A tryptophan set in a β-strand, with acidic side chains close by, marks the site considered here on a bacterial YlxP-like protein. The binder is a nanobody of 117 residues.

Target sequence: MILAQAIIHLELPEVHTLKGRRSVINSLKDRLKAFNISVLDISGSYAKEADIALAWLAHDARQSAQIRQSVERVLERHFGEYLWDLEFEEL

Starting nanobody: EVQLVESGGGLVQPGRSLTLSCAASGFTGTIRSAGWYRQAPGKQRELVAAIRGERGSYADSVKGRFTISRDNAKNSIYLQMNSLRPEDTALYYCAARIKIGSVESYWGQGTQVTVSS

This is the structural model for those sequences.
């Protein structure tokens, strides 16, 4: 059994309001719905940055890597207009 | 203090090439991701290229013409711009996400690229 966690950061230089950031975050959450992962908005008060916590359980390292790759594909395909990074850790 | 300093901008003819450089200094840590934004007068900033690890990604308007790369030993990010067009004229900014304890965002001051006959 693998317990994994990650933090997605999005840089949003052209977002000026918390409402605008919420729209971007909701789009990300919607696209991650298809995966068996927990998603939590942990963003602070600065509207131009978003931080999203992820966690998942997997049977083994292969399944965990497939989930991570799926998350990365979503970011690459649908959030490429933003500078983003993903911090990843298995517990 | 963390500084990002861009260089390599200038005036060039259409069809020519330029290499932009972004030197990051003033920290002990890791560049997690970096990118080049551009902004033409009256327009919003546009991310044209980004790099995470060794993997680059590009806006459709520059794909096939621009290449982003990095040199971790020098904490430097590069943008090779080939087949330049007048519509590439803009102020180009380097941005980076740098881990110094926590991960923070940093921006350069910009370097001007002008593509004109």
């Amino acid at each position: 059994m693998i317990l994994a966690q990650a933090i997605i950061h999005l840089e949003l230089p052209e977002v000026h309001t918390l409402k605008g950031r919420r729209s971007v975050i909701n789009s990300l959450k919607d696209r991650l719905k298809a995966f068996n992962i927990s998603v939590l908005d942990i963003s602070g008060s600065y509207a131009k940055e978003a931080d999203i916590a992820l966690a998942w359980l997997a049977h083994d390292a292969r399944q965990s890597a497939q989930i991570r790759q799926s998350v990365e594909r979503v970011l690459e395909r649908h959030f490429g207009e933003y500078l983003w990074d993903l911090e990843f850790e298995e517990l | 203090e963390v500084q990002l300093v861009e260089s390599g901008g200038g005036l060039v003819q259409p069809g020519r090439s330029l290499t932009l450089s972004c030197a990051a200094s003033g920290f002990t840590g890791t560049i997690r991701s970096a990118g080049w934004y551009r902004q033409a007068p009256g327009k919003q900033r546009e991310l044209v290229a980004a790099i995470r690890g060794e993997r680059g990604s590009y806006a459709d308007s520059v794909k096939g013409r621009f290449t982003i790369s990095r040199d971790n030993a020098k904490n430097s990010i590069y943008l090779q711009m080939n087949s330049l067009r007048p519509e590439d004229t803009a102020l180009y900014y380097c941005a980076a996400r740098i881990k110094i304890g926590s991960v923070e965002s940093y921006w350069g001051q910009g370097t001007q690229v002008t593509v004109s006959s």

Every structure, and every gain, loss or tie, is a computational estimate and not a measurement. Numbering runs sequentially along each chain, without an antibody scheme.

Initially, the nanobody's CDRs meet the target around Trp84, Asp85 and Glu87, and reach His9, Glu11 and Glu76. Its framework covers target Pro13, Glu14 and Glu81 through Leu83. Each candidate is built on the reference, the best design so far, and compared with it.

The predicted binding outcome for R52L in CDR2 is a loss. Arginine rests against target Trp84, and leucine keeps that contact while adding Asp85. A hydrophobic side chain may suit this acidic neighbourhood less well than a positive one.

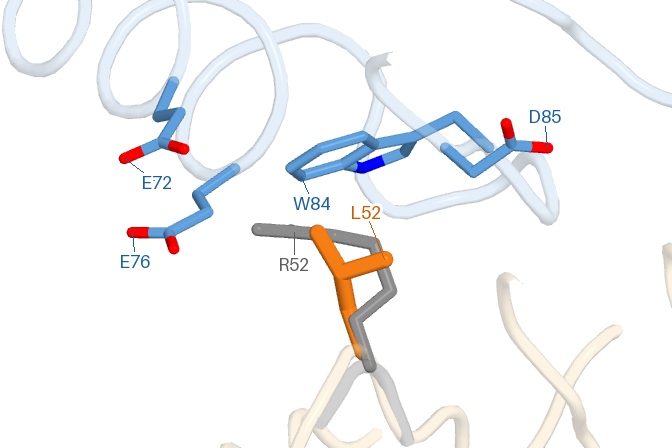
R52L beside target Glu72, Glu76, Trp84 and Asp85, with the old side chain gray, the new one orange and target residues blue. In every panel, a dashed line is a polar contact in that particular model; a bond that most other predictions lack is treated as absent in the text.

With S105P in CDR3, modelled engagement of the target wanes sharply. Serine hydrogen-bonds to target Glu11, whereas the proline variant cannot be placed reliably. Proline lacks the hydroxyl and restricts the backbone, and either could be responsible.

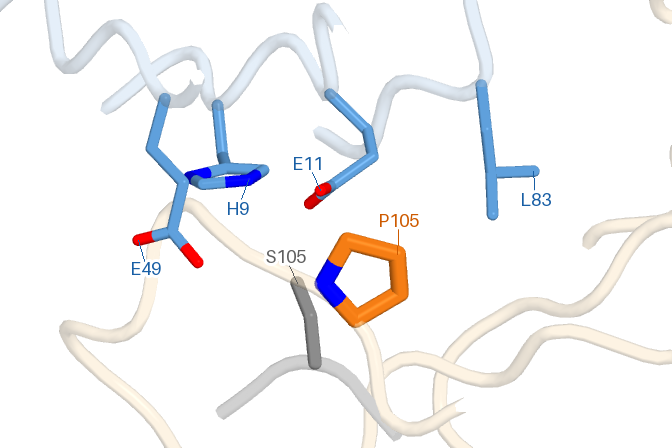
S105P laid onto the earlier design's pose, near target His9, Glu11, Glu49 and Leu83.

The binder with R55L in CDR2 is predicted to match the reference, which stays in place. A salt bridge to Glu76, on a target helix, gives way to a glancing contact, so that bridge seems to contribute little.

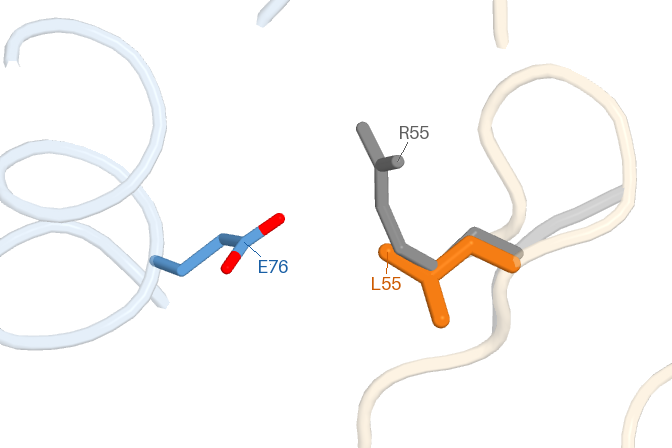
R55L beside target Glu76.

For the S105K candidate, we'd expect weaker binding than the reference's. Lysine trades serine's hydrogen bond for packing on target Glu11 and salt bridges to Glu11 and Glu49, while binder Arg32 gains a bridge to target Asp85. The charges pair well, but perhaps a short polar side chain fits here better than a long, flexible one.

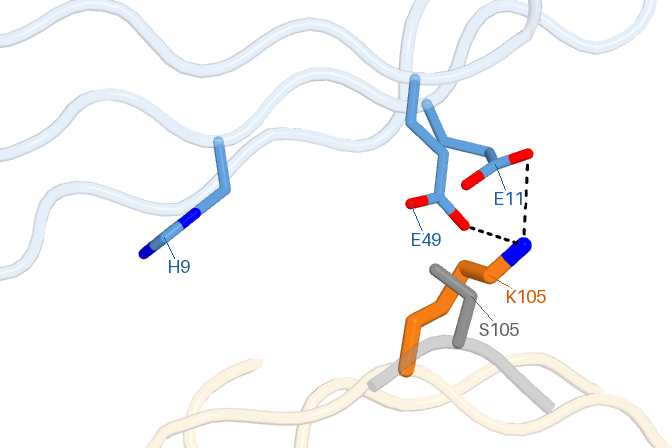
S105K with target His9, Glu11 and Glu49.

Next is V103R in CDR3, where predicted binding holds and the reference is unchanged. Valine only grazes target Asp85 and Glu87; arginine forms salt bridges with both and hydrogen-bonds to His9. Binder Arg97 loses its own bond to His9 and pairs with target Glu11, while binder Arg32 pairs with Asp85. The arginines may largely be redistributing the same partners.

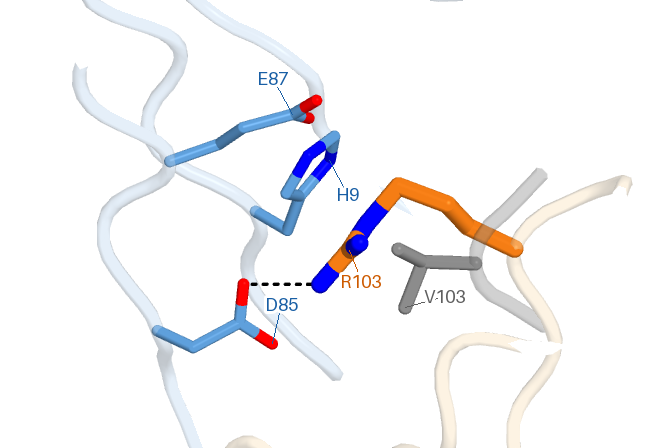
V103R with target His9, Asp85 and Glu87.

Against the reference, the computed outcome for V103T is a gain in binding. Threonine is about valine's size, but its hydroxyl hydrogen-bonds to target Glu87, plausibly adding a polar contact without crowding its neighbours. Elsewhere, binder Arg45 gains a salt bridge to target Glu14. This candidate becomes the reference.

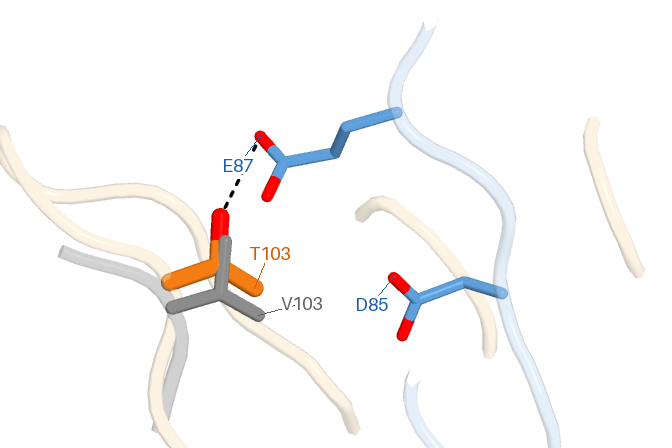
V103T with target Asp85 and Glu87.

When S105P is tried on this new background, predicted engagement falls steeply. The serine here hydrogen-bonds to target Glu11 and Glu49, and proline again leaves no dependable binding geometry. Binder Thr103 evidently cannot compensate.

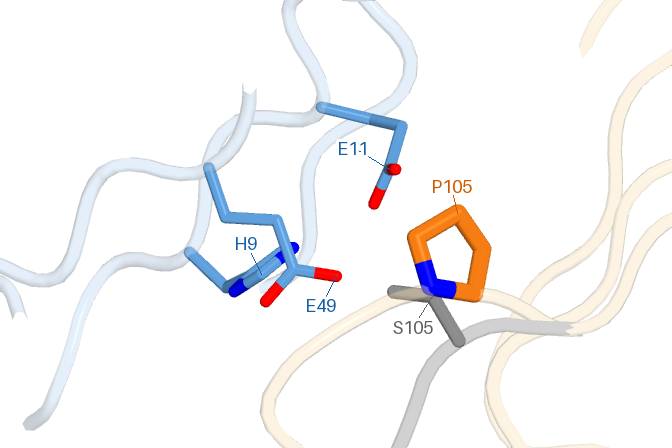
S105P superposed on the earlier design's pose, near target His9, Glu11 and Glu49.

The binder with A50G in CDR2 is expected to underperform the reference. Alanine's light touch on target Leu83 disappears, and binder Arg52 loses its hydrogen bonds to the backbone of target Tyr82 and Trp84, although binder Arg55 now leans on target Glu76. Glycine's flexibility may unsettle the start of CDR2.

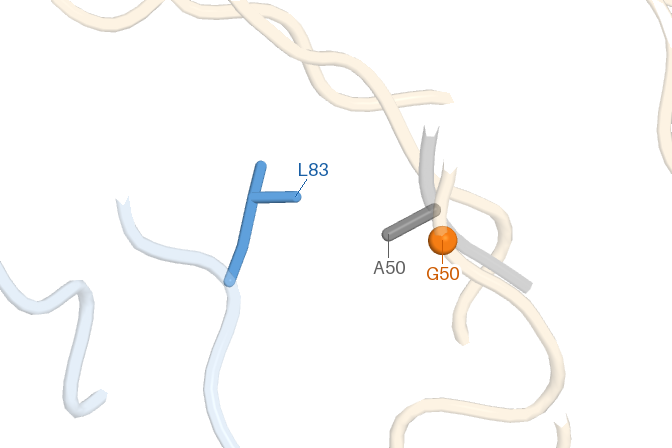
A50G beside target Leu83.

For A34L in CDR1, we'd expect binding far weaker than the reference's. Both side chains merely brush target Leu83, and binder Arg32 gains packing on target Asp85. These contacts do not explain so large a loss.

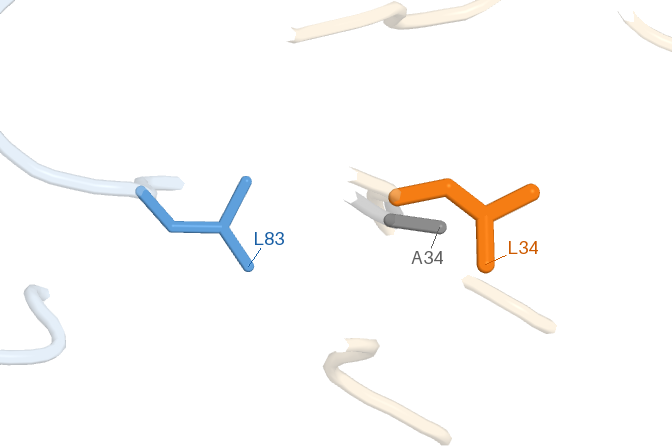
A34L beside target Leu83.

Turning to S33R, also in CDR1, predicted binding worsens. In this reference, serine lies at the fringe of target Leu83, Trp84 and Asp85. Arginine presses against Leu83 and Trp84 and hydrogen-bonds to the Trp84 backbone, while binder Arg52 loses its bonds to the Tyr82 and Trp84 backbone. The newcomer seems to displace a neighbour, at a cost that new salt bridges (binder Arg32 to target Asp85, Arg52 to target Glu72) do not repay.

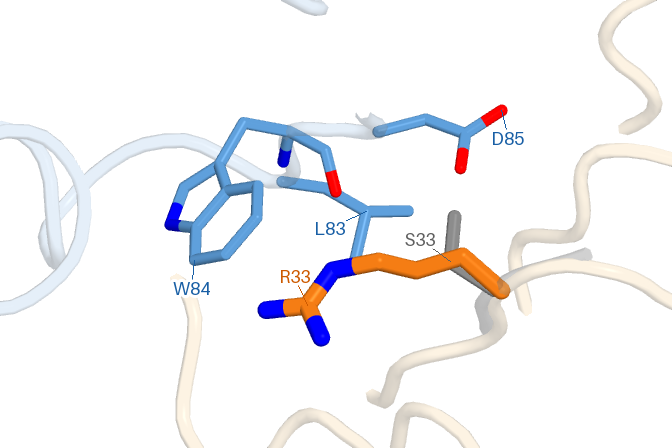
S33R with target Leu83, Trp84 and Asp85.

The modelled binding outcome for R55I is a wash, and the substitution is not kept. Isoleucine gives up the salt bridge to target Glu76 and finds no lasting contact of its own. As with leucine, the bridge looks dispensable.

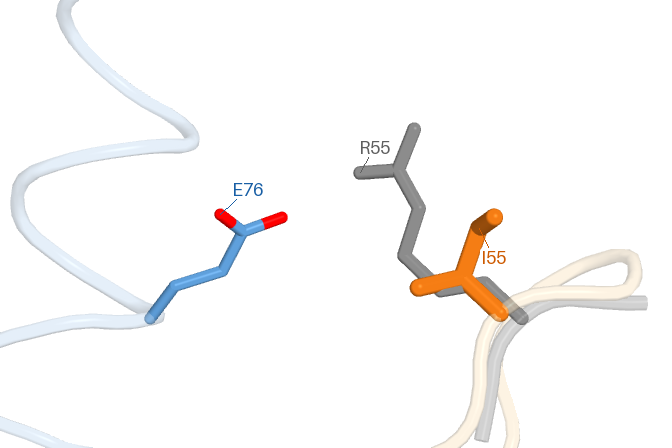
R55I beside target Glu76.

Engagement by the A34F candidate is predicted to weaken. Like alanine, phenylalanine only skims target Leu83, and binder Arg32 again gains packing on target Asp85. Larger residues here may disturb the nanobody's own packing, though size alone cannot explain why leucine fares worse.

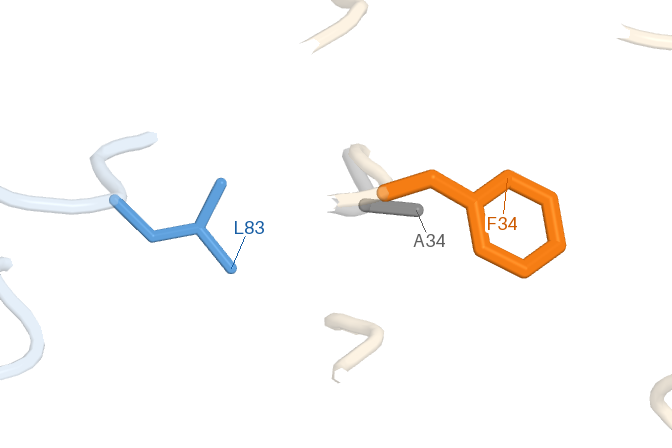
A34F beside target Leu83.

The binder with E54D in CDR2 matches the reference in computed binding and does not replace it. Neither acid holds a persistent contact with the target, so it is unsurprising that shortening the side chain matters little.

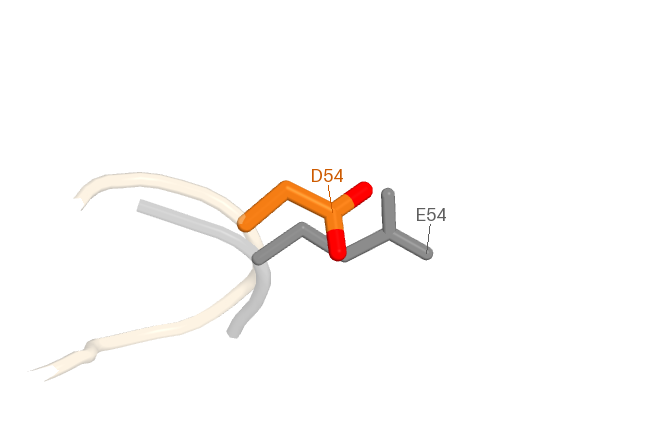
E54D, with no target residue close enough to be drawn.

For S33F, we'd expect much weaker binding than the reference's. Serine sits just within reach of target Leu83, Trp84 and Asp85, but with phenylalanine no convincing complex emerges. Taken with the arginine result, this suggests there is little room for bulk.

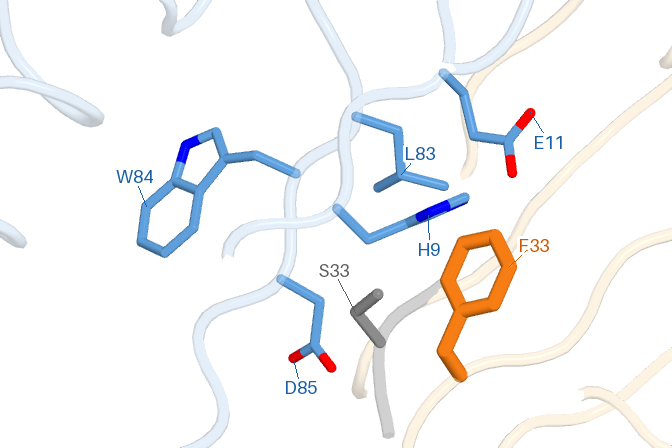
S33F with target His9, Glu11, Leu83, Trp84 and Asp85.

As for R32Y in CDR1, modelled binding declines. Tyrosine retains arginine's packing on target Glu87 but not its hydrogen bond to the Leu86 backbone. Binder Arg45 also loses its bridge to target Glu14, and binder Arg52 its bond to the backbone of target Tyr82. Arginine's reach and charge probably suit this acidic strand better.

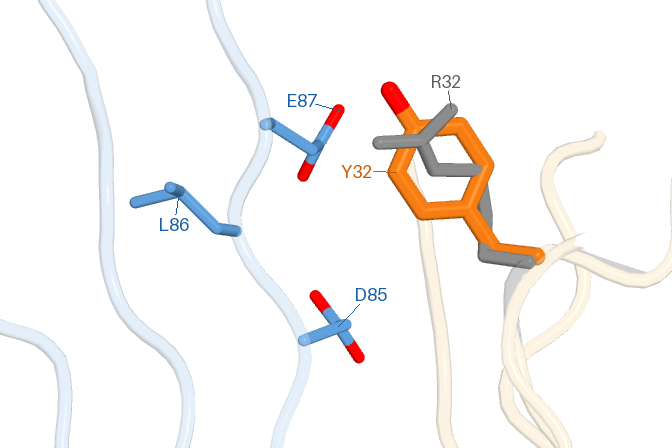
R32Y with target Asp85, Leu86 and Glu87.

Relative to the reference, the predicted binding outcome for S33A is a gain. Alanine stays lightly in touch with target Leu83 and Trp84 but, unlike serine, not Asp85, where binder Arg32 now packs and forms a salt bridge. Removing the hydroxyl may clear the way for that arginine. The gain comes despite binder Arg45 losing its bridge to target Glu14, and binder Arg52 its bond to the target's Tyr82 backbone. The reference is now S33A+V103T.

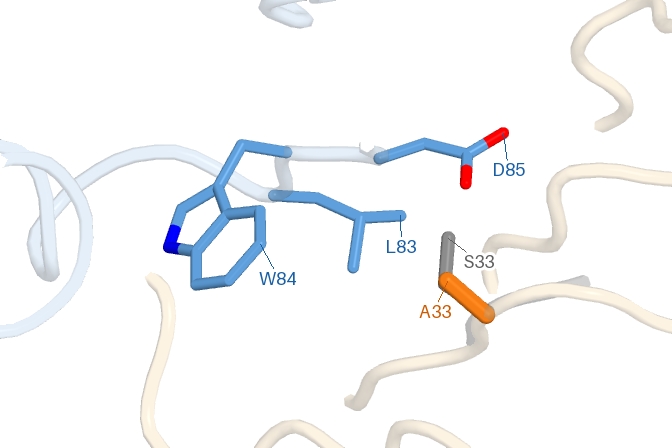
S33A with target Leu83, Trp84 and Asp85.

With R97N in CDR3, computed engagement wanes. Arginine lies against target His9 and Asp85, hydrogen-bonding to the former and forming a salt bridge with the latter. Asparagine packs and hydrogen-bonds at Asp85 alone, and added packing of binder Lys99 on target Glu87 does not make up the difference. The shorter side chain probably covers too little of the surface.

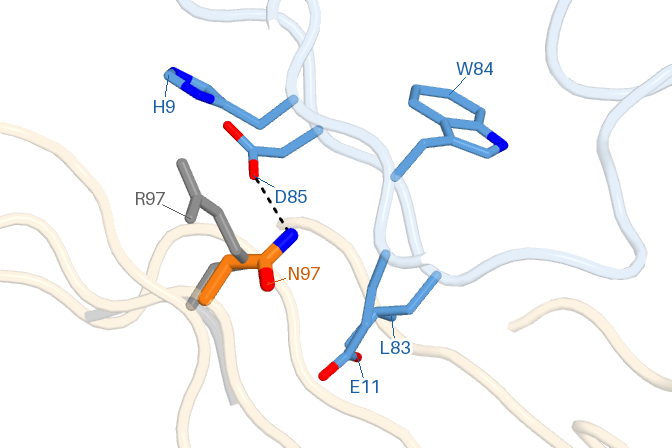
R97N with target His9, Glu11, Leu83, Trp84 and Asp85.

The binder with R97Y is predicted to outbind the reference. Tyrosine forgoes arginine's bridge to target Asp85 and hydrogen bond to His9, but packs across His9, Leu10, Glu11, Leu83, Trp84 and Asp85, and hydrogen-bonds to the backbone of Leu10 and Glu11. Around it, binder Thr103 settles against His9, binder Trp107 bonds to Glu11, and binder Ser105 exchanges His9 for target Glu49, while binder Leu47 comes away from Leu83. A broad ring spanning both strands appears to be worth more here than a charge. The substitution is kept.

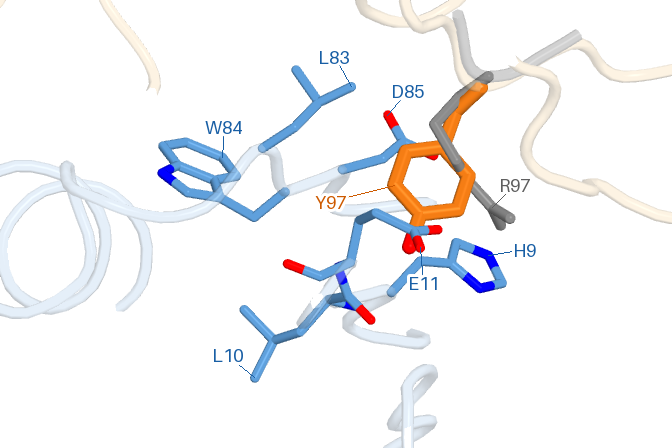
R97Y with target His9, Leu10, Glu11, Leu83, Trp84 and Asp85.

The best design overall is S33A+R97Y+V103T. Its interface is modelled with confidence, and its predicted binding is far better than the starting nanobody's.

Final sequence: EVQLVESGGGLVQPGRSLTLSCAASGFTGTIRAAGWYRQAPGKQRELVAAIRGERGSYADSVKGRFTISRDNAKNSIYLQMNSLRPEDTALYYCAAYIKIGSTESYWGQGTQVTVSS

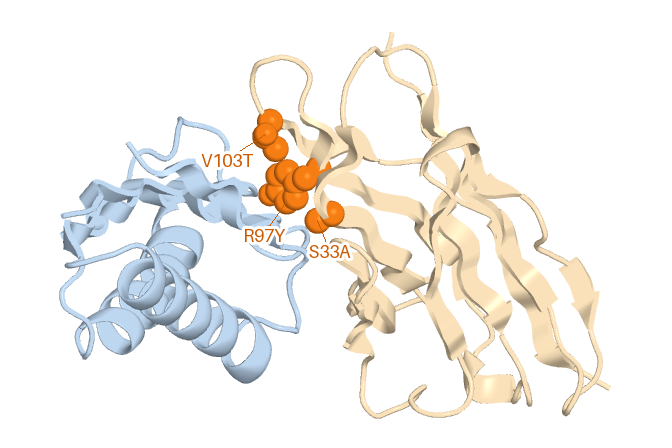
The whole final complex, with the target pale blue, the binder pale orange and the side chains that differ from the start as orange spheres.

Against this target, the predictions favor a tyrosine at binder position 97, lying across the strands that carry target His9 and Trp84 and bonding to the backbone. Nearby, they favor short hydroxyl side chains: Thr103 for target Glu87, and Ser105 for target Glu11 and Glu49. Arginine is preferred to the alternatives tried at binder positions 32 and 52, where it reaches the target backbone, and alanine does best at 33, 34 and 50. Binder Lys99 pairs with target Glu87, and framework Tyr37, Gln44, Arg45, Leu47 and Trp107 cover the target's loops, though no substitution tests these residues. Binder positions 54 and 55 tolerate the changes tried.

The predictions argue against bulk at binder positions 33 and 34, proline or lysine at 105, glycine at 50 and a short amide at 97. Although the site is acidic, extra positive charge brings no predicted gain at 33, 103 or 105. A side chain that fits its space and leaves room for its neighbours seems to count for more than another salt bridge.